User: The target is a bacterial phytanoyl-CoA dioxygenase family protein.

Target sequence: MKIKVSSEELTKRELSVSHLKKAIDAIREEGYIILGNIVSHNHLDLLNEKMTQDSHTIVSSNSDRWEGRRTTGHLQQGAPPFAPYIFPDIVANPIVEHVSITLLGEGAFNGFYNGNTNTPGSTQQNLHMDTGHLWPNLNPSHPTASVVVNIPMIDVTEERGAIELWPGTHIAGDVSRRLDEVTEEAQRKVRPPVRGTTKKGDVLIRDMRLWHRGASNLSDMHRHMIALVYYVGWLCRGRPIRYVKGCEEAFKNSRVDPHATFLDEPYDYLFDYRSPNS

Starting binder: MEEELLESLLEVIRTGDEEPFERVKELYAFLESQEVKEFLARIPADTGEALEYVEEFLAEVKRTGGRRR

Modelled complex:
């Protein structure tokens, strides 16, 4: 399901009433929405170039971080956390924030800033949720309490490994978080998955409980994607998101709390993103 | 137990601290009351509304004294 965002909506920095309702209903009922063409292609091109350089650096190293990922091809890759790669329409996108605050309420905050690179020749990931249900063993479960915001750098086709999405699977809280083959096959008979294809500049917003997986990348292109995670404001915030000083301006109009800290010194965002300062 | 769970949840909403949230999850694991489970499933997303919603239910639980047997 995709909403084509108008130039008027972009200028006003908010969706129309009817588009907002469609987006909220889609997330509540299907577990996701795609917002069309809301991110600058120039910003995405700069990031695609940098993240391609970064993925080459990671792959050419013999780091333990990559060693386990070589056989699957799905690289969890730190996004550049410094100027000039921090852009308002990515880290504080007004259309994304309009949907997110309507869904999650005032006080919503970001708890994650990272990337995923699907490399050529990758294999399919296991089916999973990004988080469990807050109150397990309820059907229907609690309302959406967190969303993932996925921002791809390029057109993402099925051949380029478009994410596999399982519509409506975020609602039932009485399923095991371990999504085994028996569970998968049973759900396929109820409602089959779809592929989350996107055009450059599109954004995918999904409930963190939505069943999904990375698909094989059968193309010769690296597919880079940035992820943010927005939470209801009353959940535990955890450690702040680390950026390097010099990019604060990108957050000045943010409506979702970026939960950011700005470090005086660079840190190893590629190989040590779990450092004590994270 | 229900009262303690709800008081710990208010502490989470007010502070954002991990310790009270871990306590909520621990107590939830032993929670059998369907009424409280349905209440938890309906907590509003907005923080101010969530606070009022939990405060009102806790006041009701305290007034009835259901576990004072």
């Amino acid at each position: 399901m995709k909403i084509k965002v108008s130039s008027e909506e972009l200028t006003k920095r908010e969706l129309s009433v009817s588009h907002l309702k469609k987006a909220i209903d889609a997330i509540r009922e299907e577990g996701y929405i795609i917002l069309g063409n809301i991110v600058s292609h120039n910003h995405l091109d700069l990031l695609n170039e940098k993240m391609t350089q970064d993925s080459h650096t990671i792959v050419s190293s013999n780091s333990d971080r990559w060693e386990g990922r070589r056989t699957t091809g799905h690289l969890q890759q730190g996004a550049p956390p410094f100027a000039p790669y921090i852009f308002p329409d990515i880290v504080a996108n007004p259309i994304v924030e309009h949907v997110s605050i309507t869904l999650l309420g005032e006080g919503a905050f970001n708890g994650f800033y990272n990337g995923n690179t699907n490399t050529p020749g990758s294999t399919q990931q296991n089916l999973h949720m990004d988080t469990g249900h807050l109150w397990p063993n309820l059907n229907p479960s609690h309302p959406t309490a967190s969303v993932v915001v996925n921002i791809p750098m390029i057109d993402v086709t099925e051949e380029r490994g478009a994410i596999e999405l399982w519509p409506g699977t975020h609602i039932a809280g009485d399923v095991s978080r371990r999504l085994d083959e028996v569970t998968e096959e049973a759900q396929r008979k109820v409602r089959p998955p779809v592929r989350g294809t996107t055009k450059k500049g599109d954004v995918l917003i999904r409930d963190m409980r939505l069943w999904h997986r990375g698909a094989s990348n059968l193309s010769d292109m690296h597919r880079h994607m940035i992820a943010l995670v927005y939470y209801v404001g009353w959940l535990c915030r955890g450690r702040p998101i680390r950026y390097v000083k010099g990019c604060e301006e990108a957050f000045k109009n943010s409506r979702v709390d970026p939960h950011a800290t700005f470090l005086d010194e660079p840190y190893d965002y590629l190989f040590d993103y779990r450092s004590p300062n994270s | 137990m229900e009262e303690e769970l709800l008081e710990s949840l208010l502490e989470v909403i007010r502070t954002g601290d991990e310790e009270p949230f871990e306590r909520v999850k621990e107590l939830y694991a032993f929670l059998e009351s369907q009424e409280v489970k349905e209440f938890l499933a309906r907590i509003p997303a907005d923080t101010g509304e969530a606070l009022e919603y939990v405060e009102e239910f806790l006041a009701e639980v305290k007034r009835t004294g259901g576990r004072r047997r």

Expert: All structures and effects on binding here are computed estimates, not measurements.

User: What does A41N/R42K do to the starting binder?

Expert: Predicted binding is greatly reduced. In the binder's third helix, Ala41 only grazes the target around Trp135, Leu138 and His142, and Arg42 has no consistent contact. The variant has no reliable placement on the target, so its new contacts are unknown, and neither substitution can be blamed alone. The starting binder remains the working design.

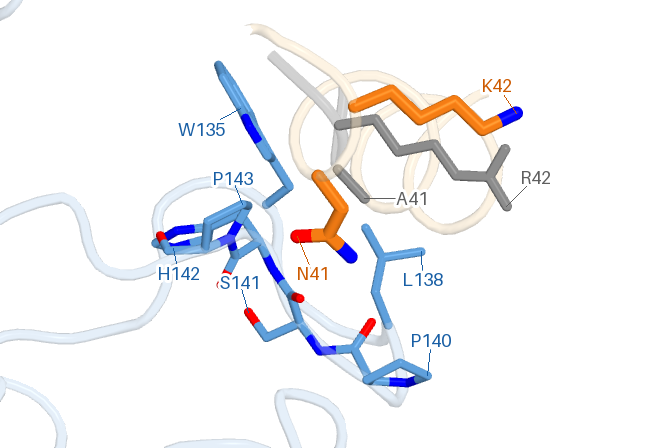
A41N/R42K overlaid on the earlier pose near target Trp135, Leu138 and His142, with old side chains gray, new ones orange and target residues blue. These views use one predicted model apiece and draw its polar contacts as dashes; the text counts only contacts that most of the models share.

User: How about L40V/D46F?

Expert: The calculation strongly disfavors it and finds no convincing pose. Binder Leu40, in the third helix, rests against target Trp135 and hydrogen-bonds to it through its backbone. Asp46, in the following loop, bonds to the backbone of target Glu106. Valine has less reach than leucine, and the phenylalanine side chain cannot form that bond, so either could be responsible.

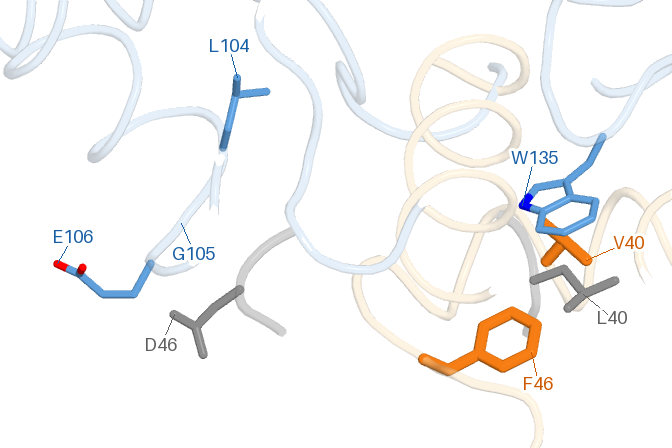
L40V/D46F overlaid on the earlier pose, with target Leu104, Glu106 and Trp135.

User: What happens with I13V/I43S?

Expert: Predicted binding is much weaker, with no dependable pose. Binder Ile13 in the first helix and Ile43 in the loop after the third both lie against target Trp234. Valine is shorter, and serine is small and polar, so together they probably leave too little hydrophobic surface against that large ring.

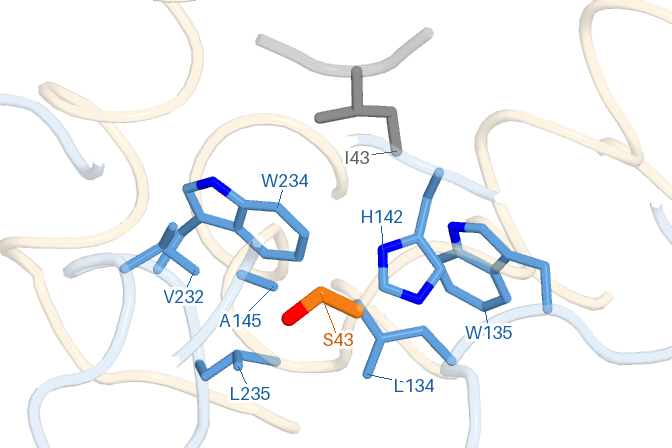
I43S overlaid on the earlier pose, with target Trp135, Trp234 and Leu235.

User: And A45E/D46G, in that same loop?

Expert: This variant is heavily disfavored by the calculation and cannot be placed with confidence. Binder Ala45 touches target Leu104 while its backbone hydrogen-bonds to target Trp234. Glutamate would bring bulk and charge to that nonpolar contact. Glycine removes the Asp46 side chain that bonds to target Glu106 and may also loosen the loop.

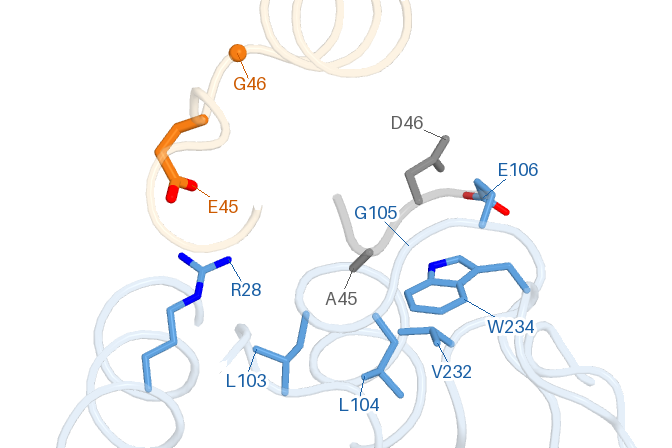
A45E/D46G overlaid on the earlier pose, with target Leu104, Glu106 and Trp234.

User: What about Y28F/T47I?

Expert: Predicted binding drops sharply, and the pose becomes uncertain. Binder Tyr28, in the second helix, lies against target Trp135 and Pro136 and hydrogen-bonds to the Pro136 backbone. Thr47, at the start of the fourth helix, touches target Trp234 and bonds to its backbone. Each substitution removes a hydroxyl, which suggests that hydrophobic contact alone is not enough at one or both sites.

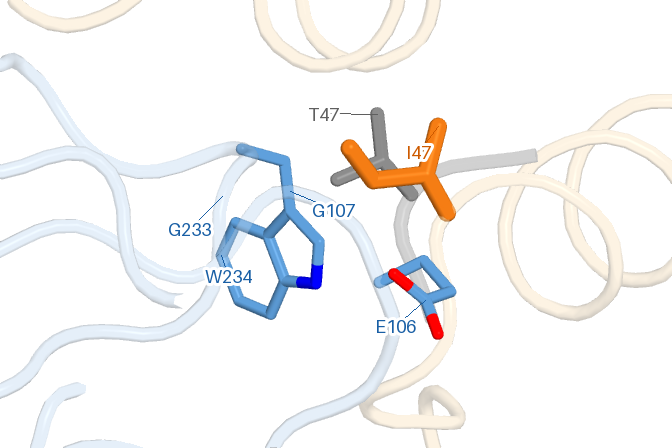
T47I, with target Glu106, Gly233 and Trp234.

User: How does I13R/D46L fare?

Expert: It is strongly disfavored by the calculation, again without a credible pose. Arginine puts a flexible, charged side chain where binder Ile13 meets target Trp234. Leucine resembles Asp46 in shape but cannot accept a hydrogen bond from the backbone of target Glu106. Losing that bond would also fit the phenylalanine and glycine results, though each came with a second substitution.

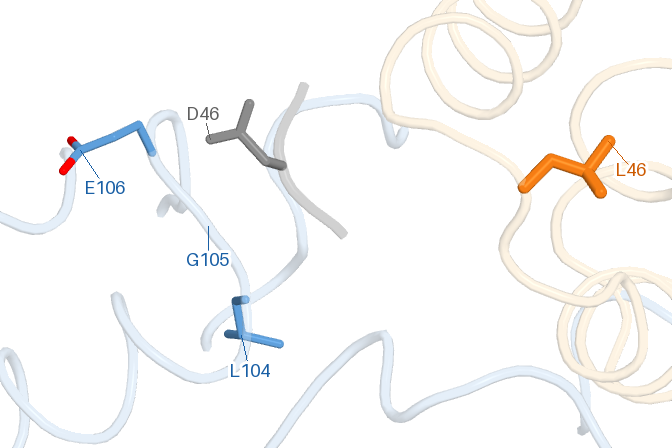
D46L overlaid on the earlier pose, with target Leu104, Gly105 and Glu106.

User: What does K25M do?

Expert: Predicted binding is greatly improved. Lys25, in the binder's second helix, has no lasting contact with the target, whereas Met25 settles against target Trp135. Methionine keeps a long, flexible chain but drops the charge, which probably suits the aromatic ring better.

Contacts also appear elsewhere. Binder Val12 meets target Cys236, binder Phe21 reaches target Leu134, and binder Gly16 forms a backbone-to-backbone hydrogen bond with target Arg237. The benefit may therefore include a better seating of the whole binder. This variant becomes the working design.

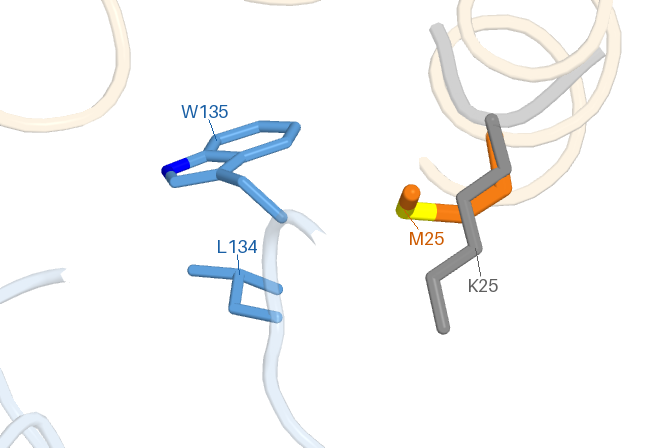
K25M, with target Leu134 and Trp135.

User: With Met25 in place, what about A59E?

Expert: Predicted binding is far weaker. Position 59 is in the binder's fourth helix, and neither alanine nor glutamate makes a consistent target contact there, so the contacts do not explain the result. The working design keeps Ala59.

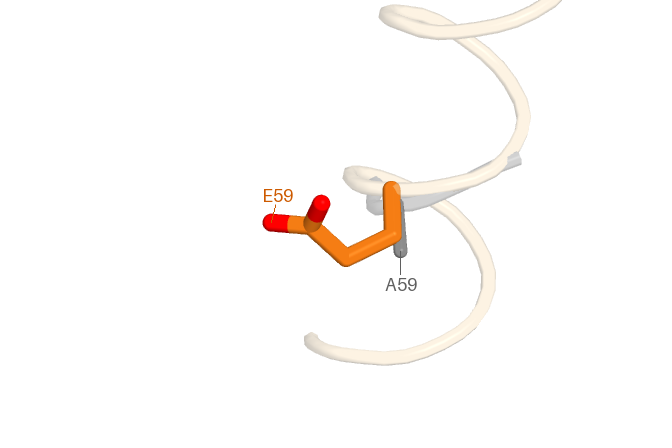
A59E, with no target residue near enough to be drawn.

User: What is the effect of V12I?

Expert: The calculation disfavors it by a wide margin, and no trustworthy pose emerges. Binder Val12, in the first helix, fits against target Leu235 and Cys236. Isoleucine is similarly hydrophobic and just one carbon larger, so the likely problem is a lack of room, either against the target or within the binder.

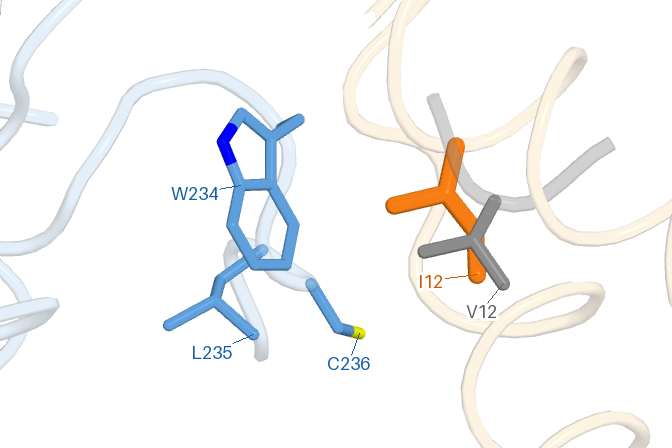
V12I, with target Trp234, Leu235 and Cys236.

User: And the combination V12I/A45K?

Expert: Predicted binding is again much reduced, with the pose unresolved. Besides enlarging binder Val12, this puts a long, charged lysine where Ala45 sits against target Leu104. Since V12I is strongly disfavored alone, the variant shows only that lysine does not rescue it.

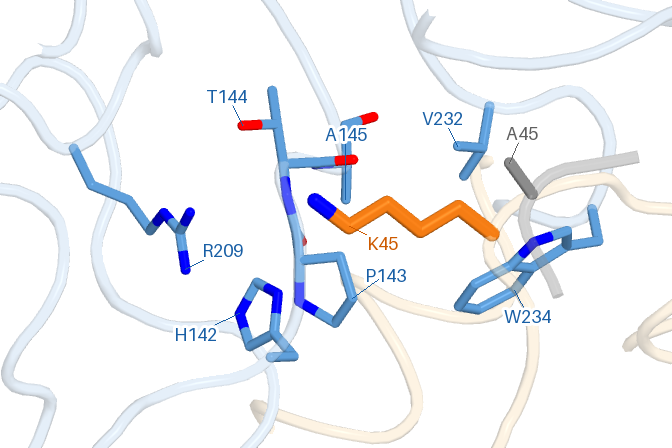
A45K overlaid on the earlier pose, with target His142, Val232 and Trp234.

User: How about T47A/L51K?

Expert: Predicted binding falls steeply, and the variant finds no secure placement. In the working design, binder Thr47 touches target Gly233 and hydrogen-bonds to the backbone of target Glu106 through both its own backbone and its side chain. Alanine lacks the hydroxyl for that side-chain bond. Leu51, further along the fourth helix, has no regular target contact, but lysine there could disturb the binder's own packing.

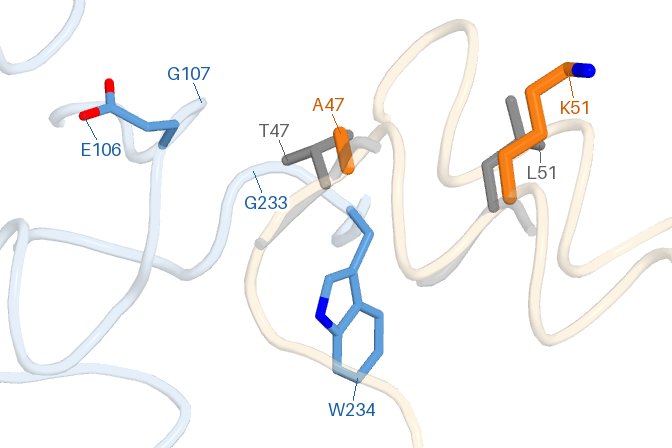
T47A/L51K overlaid on the earlier pose, with target Glu106, Gly233 and Trp234.

User: What comes of Y28P/L40K?

Expert: The variant is strongly disfavored by the calculation and has no reliable pose. Binder Tyr28 and Leu40 both press against target Trp135. Proline removes the tyrosine ring and its hydrogen bond to target Pro136, and it may kink the second helix. Lysine adds charge to a hydrophobic contact. Either could undermine the packing around this tryptophan.

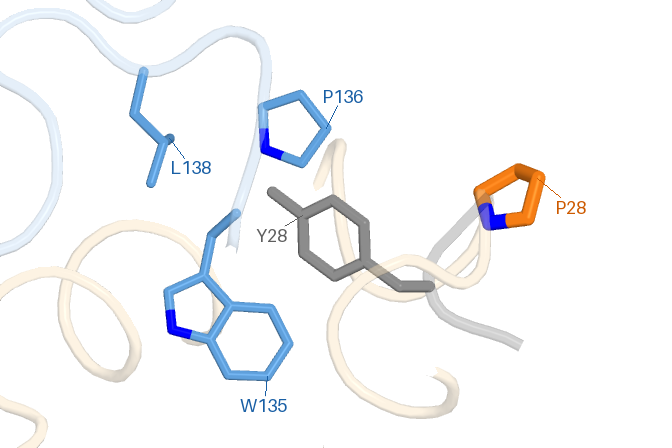
Y28P/L40K overlaid on the earlier pose, with target Trp135, Pro136 and Leu138.

User: What about Q34E?

Expert: Predicted binding is much weaker. Neither glutamine nor glutamate at this position in the binder's third helix makes steady contact with the target, yet binder Met25 loses its contact with target Trp135. The added charge may shift the helices slightly, but the contacts do not show how.

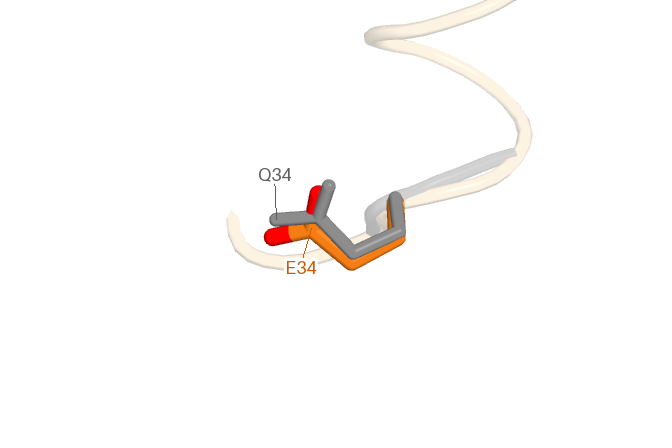
Q34E, with the earlier binder overlaid on the new pose and no target residue near enough to be drawn.

User: How does V12L/T47V do?

Expert: It greatly reduces predicted binding and leaves the pose in doubt. Leucine, like isoleucine, enlarges binder Val12 beside target Leu235 and Cys236. Valine mimics the shape of Thr47 but lacks the hydroxyl that bonds to target Glu106. The result fits both a size limit at position 12 and a need for that hydroxyl, without separating them.

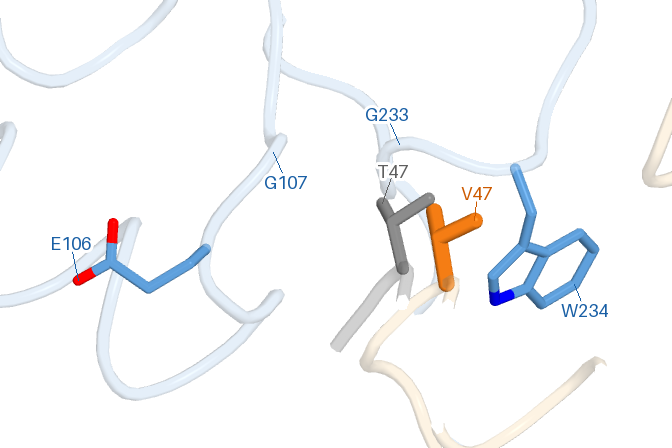
T47V, with target Glu106, Gly233 and Trp234.

User: What happens with F21L?

Expert: Predicted binding is substantially reduced. Binder Phe21, in the second helix, spans target Leu134, Leu235 and Cys236, while leucine reaches only Cys236. Binder Val12 also loses Cys236, and the backbone bonds from binder Gly16 to target Arg237 and from binder Thr47 to target Glu106 disappear. The broad ring seems to fill this hydrophobic patch and help keep the rest of the binder seated.

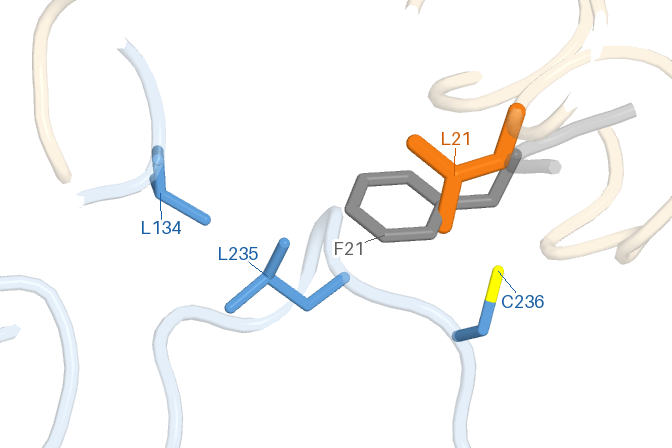
F21L, with target Leu134, Leu235 and Cys236.

User: And F30K/A41N?

Expert: Predicted binding is improved, and this variant becomes the working design. Binder Ala41 touches only target His142. Asn41 keeps that contact, adds target Leu138, and hydrogen-bonds to the backbones of target Pro140 and His142. Its amide appears well suited to the exposed backbone of this loop. Position 30, in the second helix, has no consistent target contact as phenylalanine or lysine, and binder Phe21 loses its contact with target Leu134.

The new bonds make Asn41 a plausible source of the gain, but no variant isolates it. It is also part of the disfavored A41N/R42K, which lacks Met25 and Lys30, so any benefit seems to depend on the surrounding sequence.

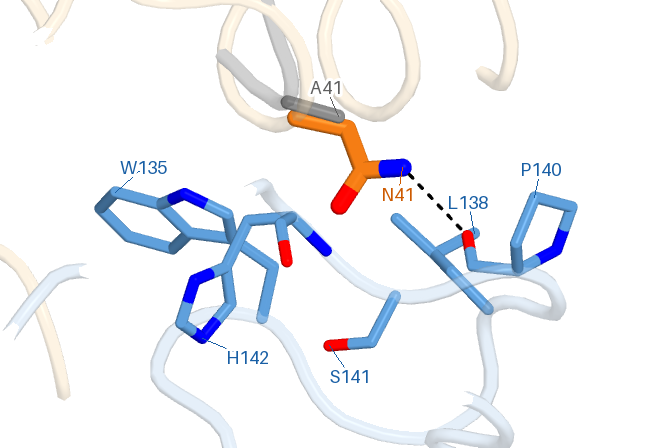
A41N, with target Leu138, Pro140 and His142.

User: Which design is best overall, and what does this target want from a binder?

Expert: The best is K25M/F30K/A41N, with a confidently modelled interface and much stronger predicted binding than the starting binder.

Final binder: MEEELLESLLEVIRTGDEEPFERVMELYAKLESQEVKEFLNRIPADTGEALEYVEEFLAEVKRTGGRRR

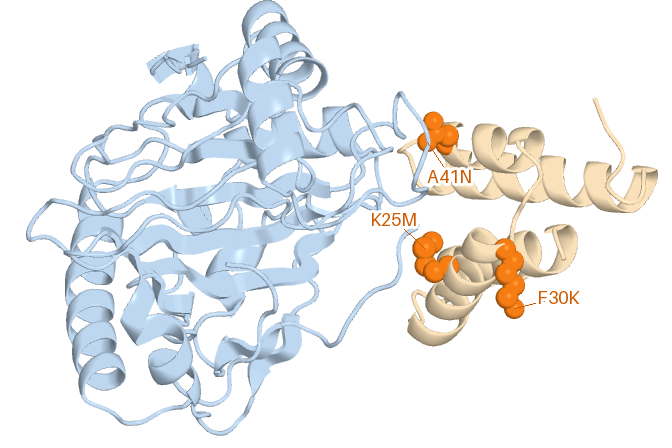
The whole final complex, with the target pale blue, the binder pale orange and the side chains that differ from the start as orange spheres.

The predictions favor hydrophobic cover for the target's Trp135 and Trp234. Binder Val24, Met25, Tyr28 and Leu40 surround Trp135, while Ile13, Ile43 and Ala50 meet Trp234. Against target Leu235 and Cys236, they favor a compact valine at binder position 12 and a broad aromatic ring at 21. Single substitutions support Met25, Val12 and Phe21 most directly.

Around that core, they favor polar side chains that bond to the target's backbone: binder Tyr28 to Pro136, Asn41 to Pro140 and His142, and Asp46 and Thr47 to Glu106. Alanine at binder position 45 appears to suit target Leu104. These preferences are less certain because they come from paired substitutions.

The predictions argue against enlarging Val12, shrinking Phe21, putting charge or smaller side chains in place of the hydrophobic residues at the tryptophans, and removing the groups that bond to the target's backbone. They also disfavor glutamate at binder positions 34 and 59, so a position away from the interface is not necessarily free to change.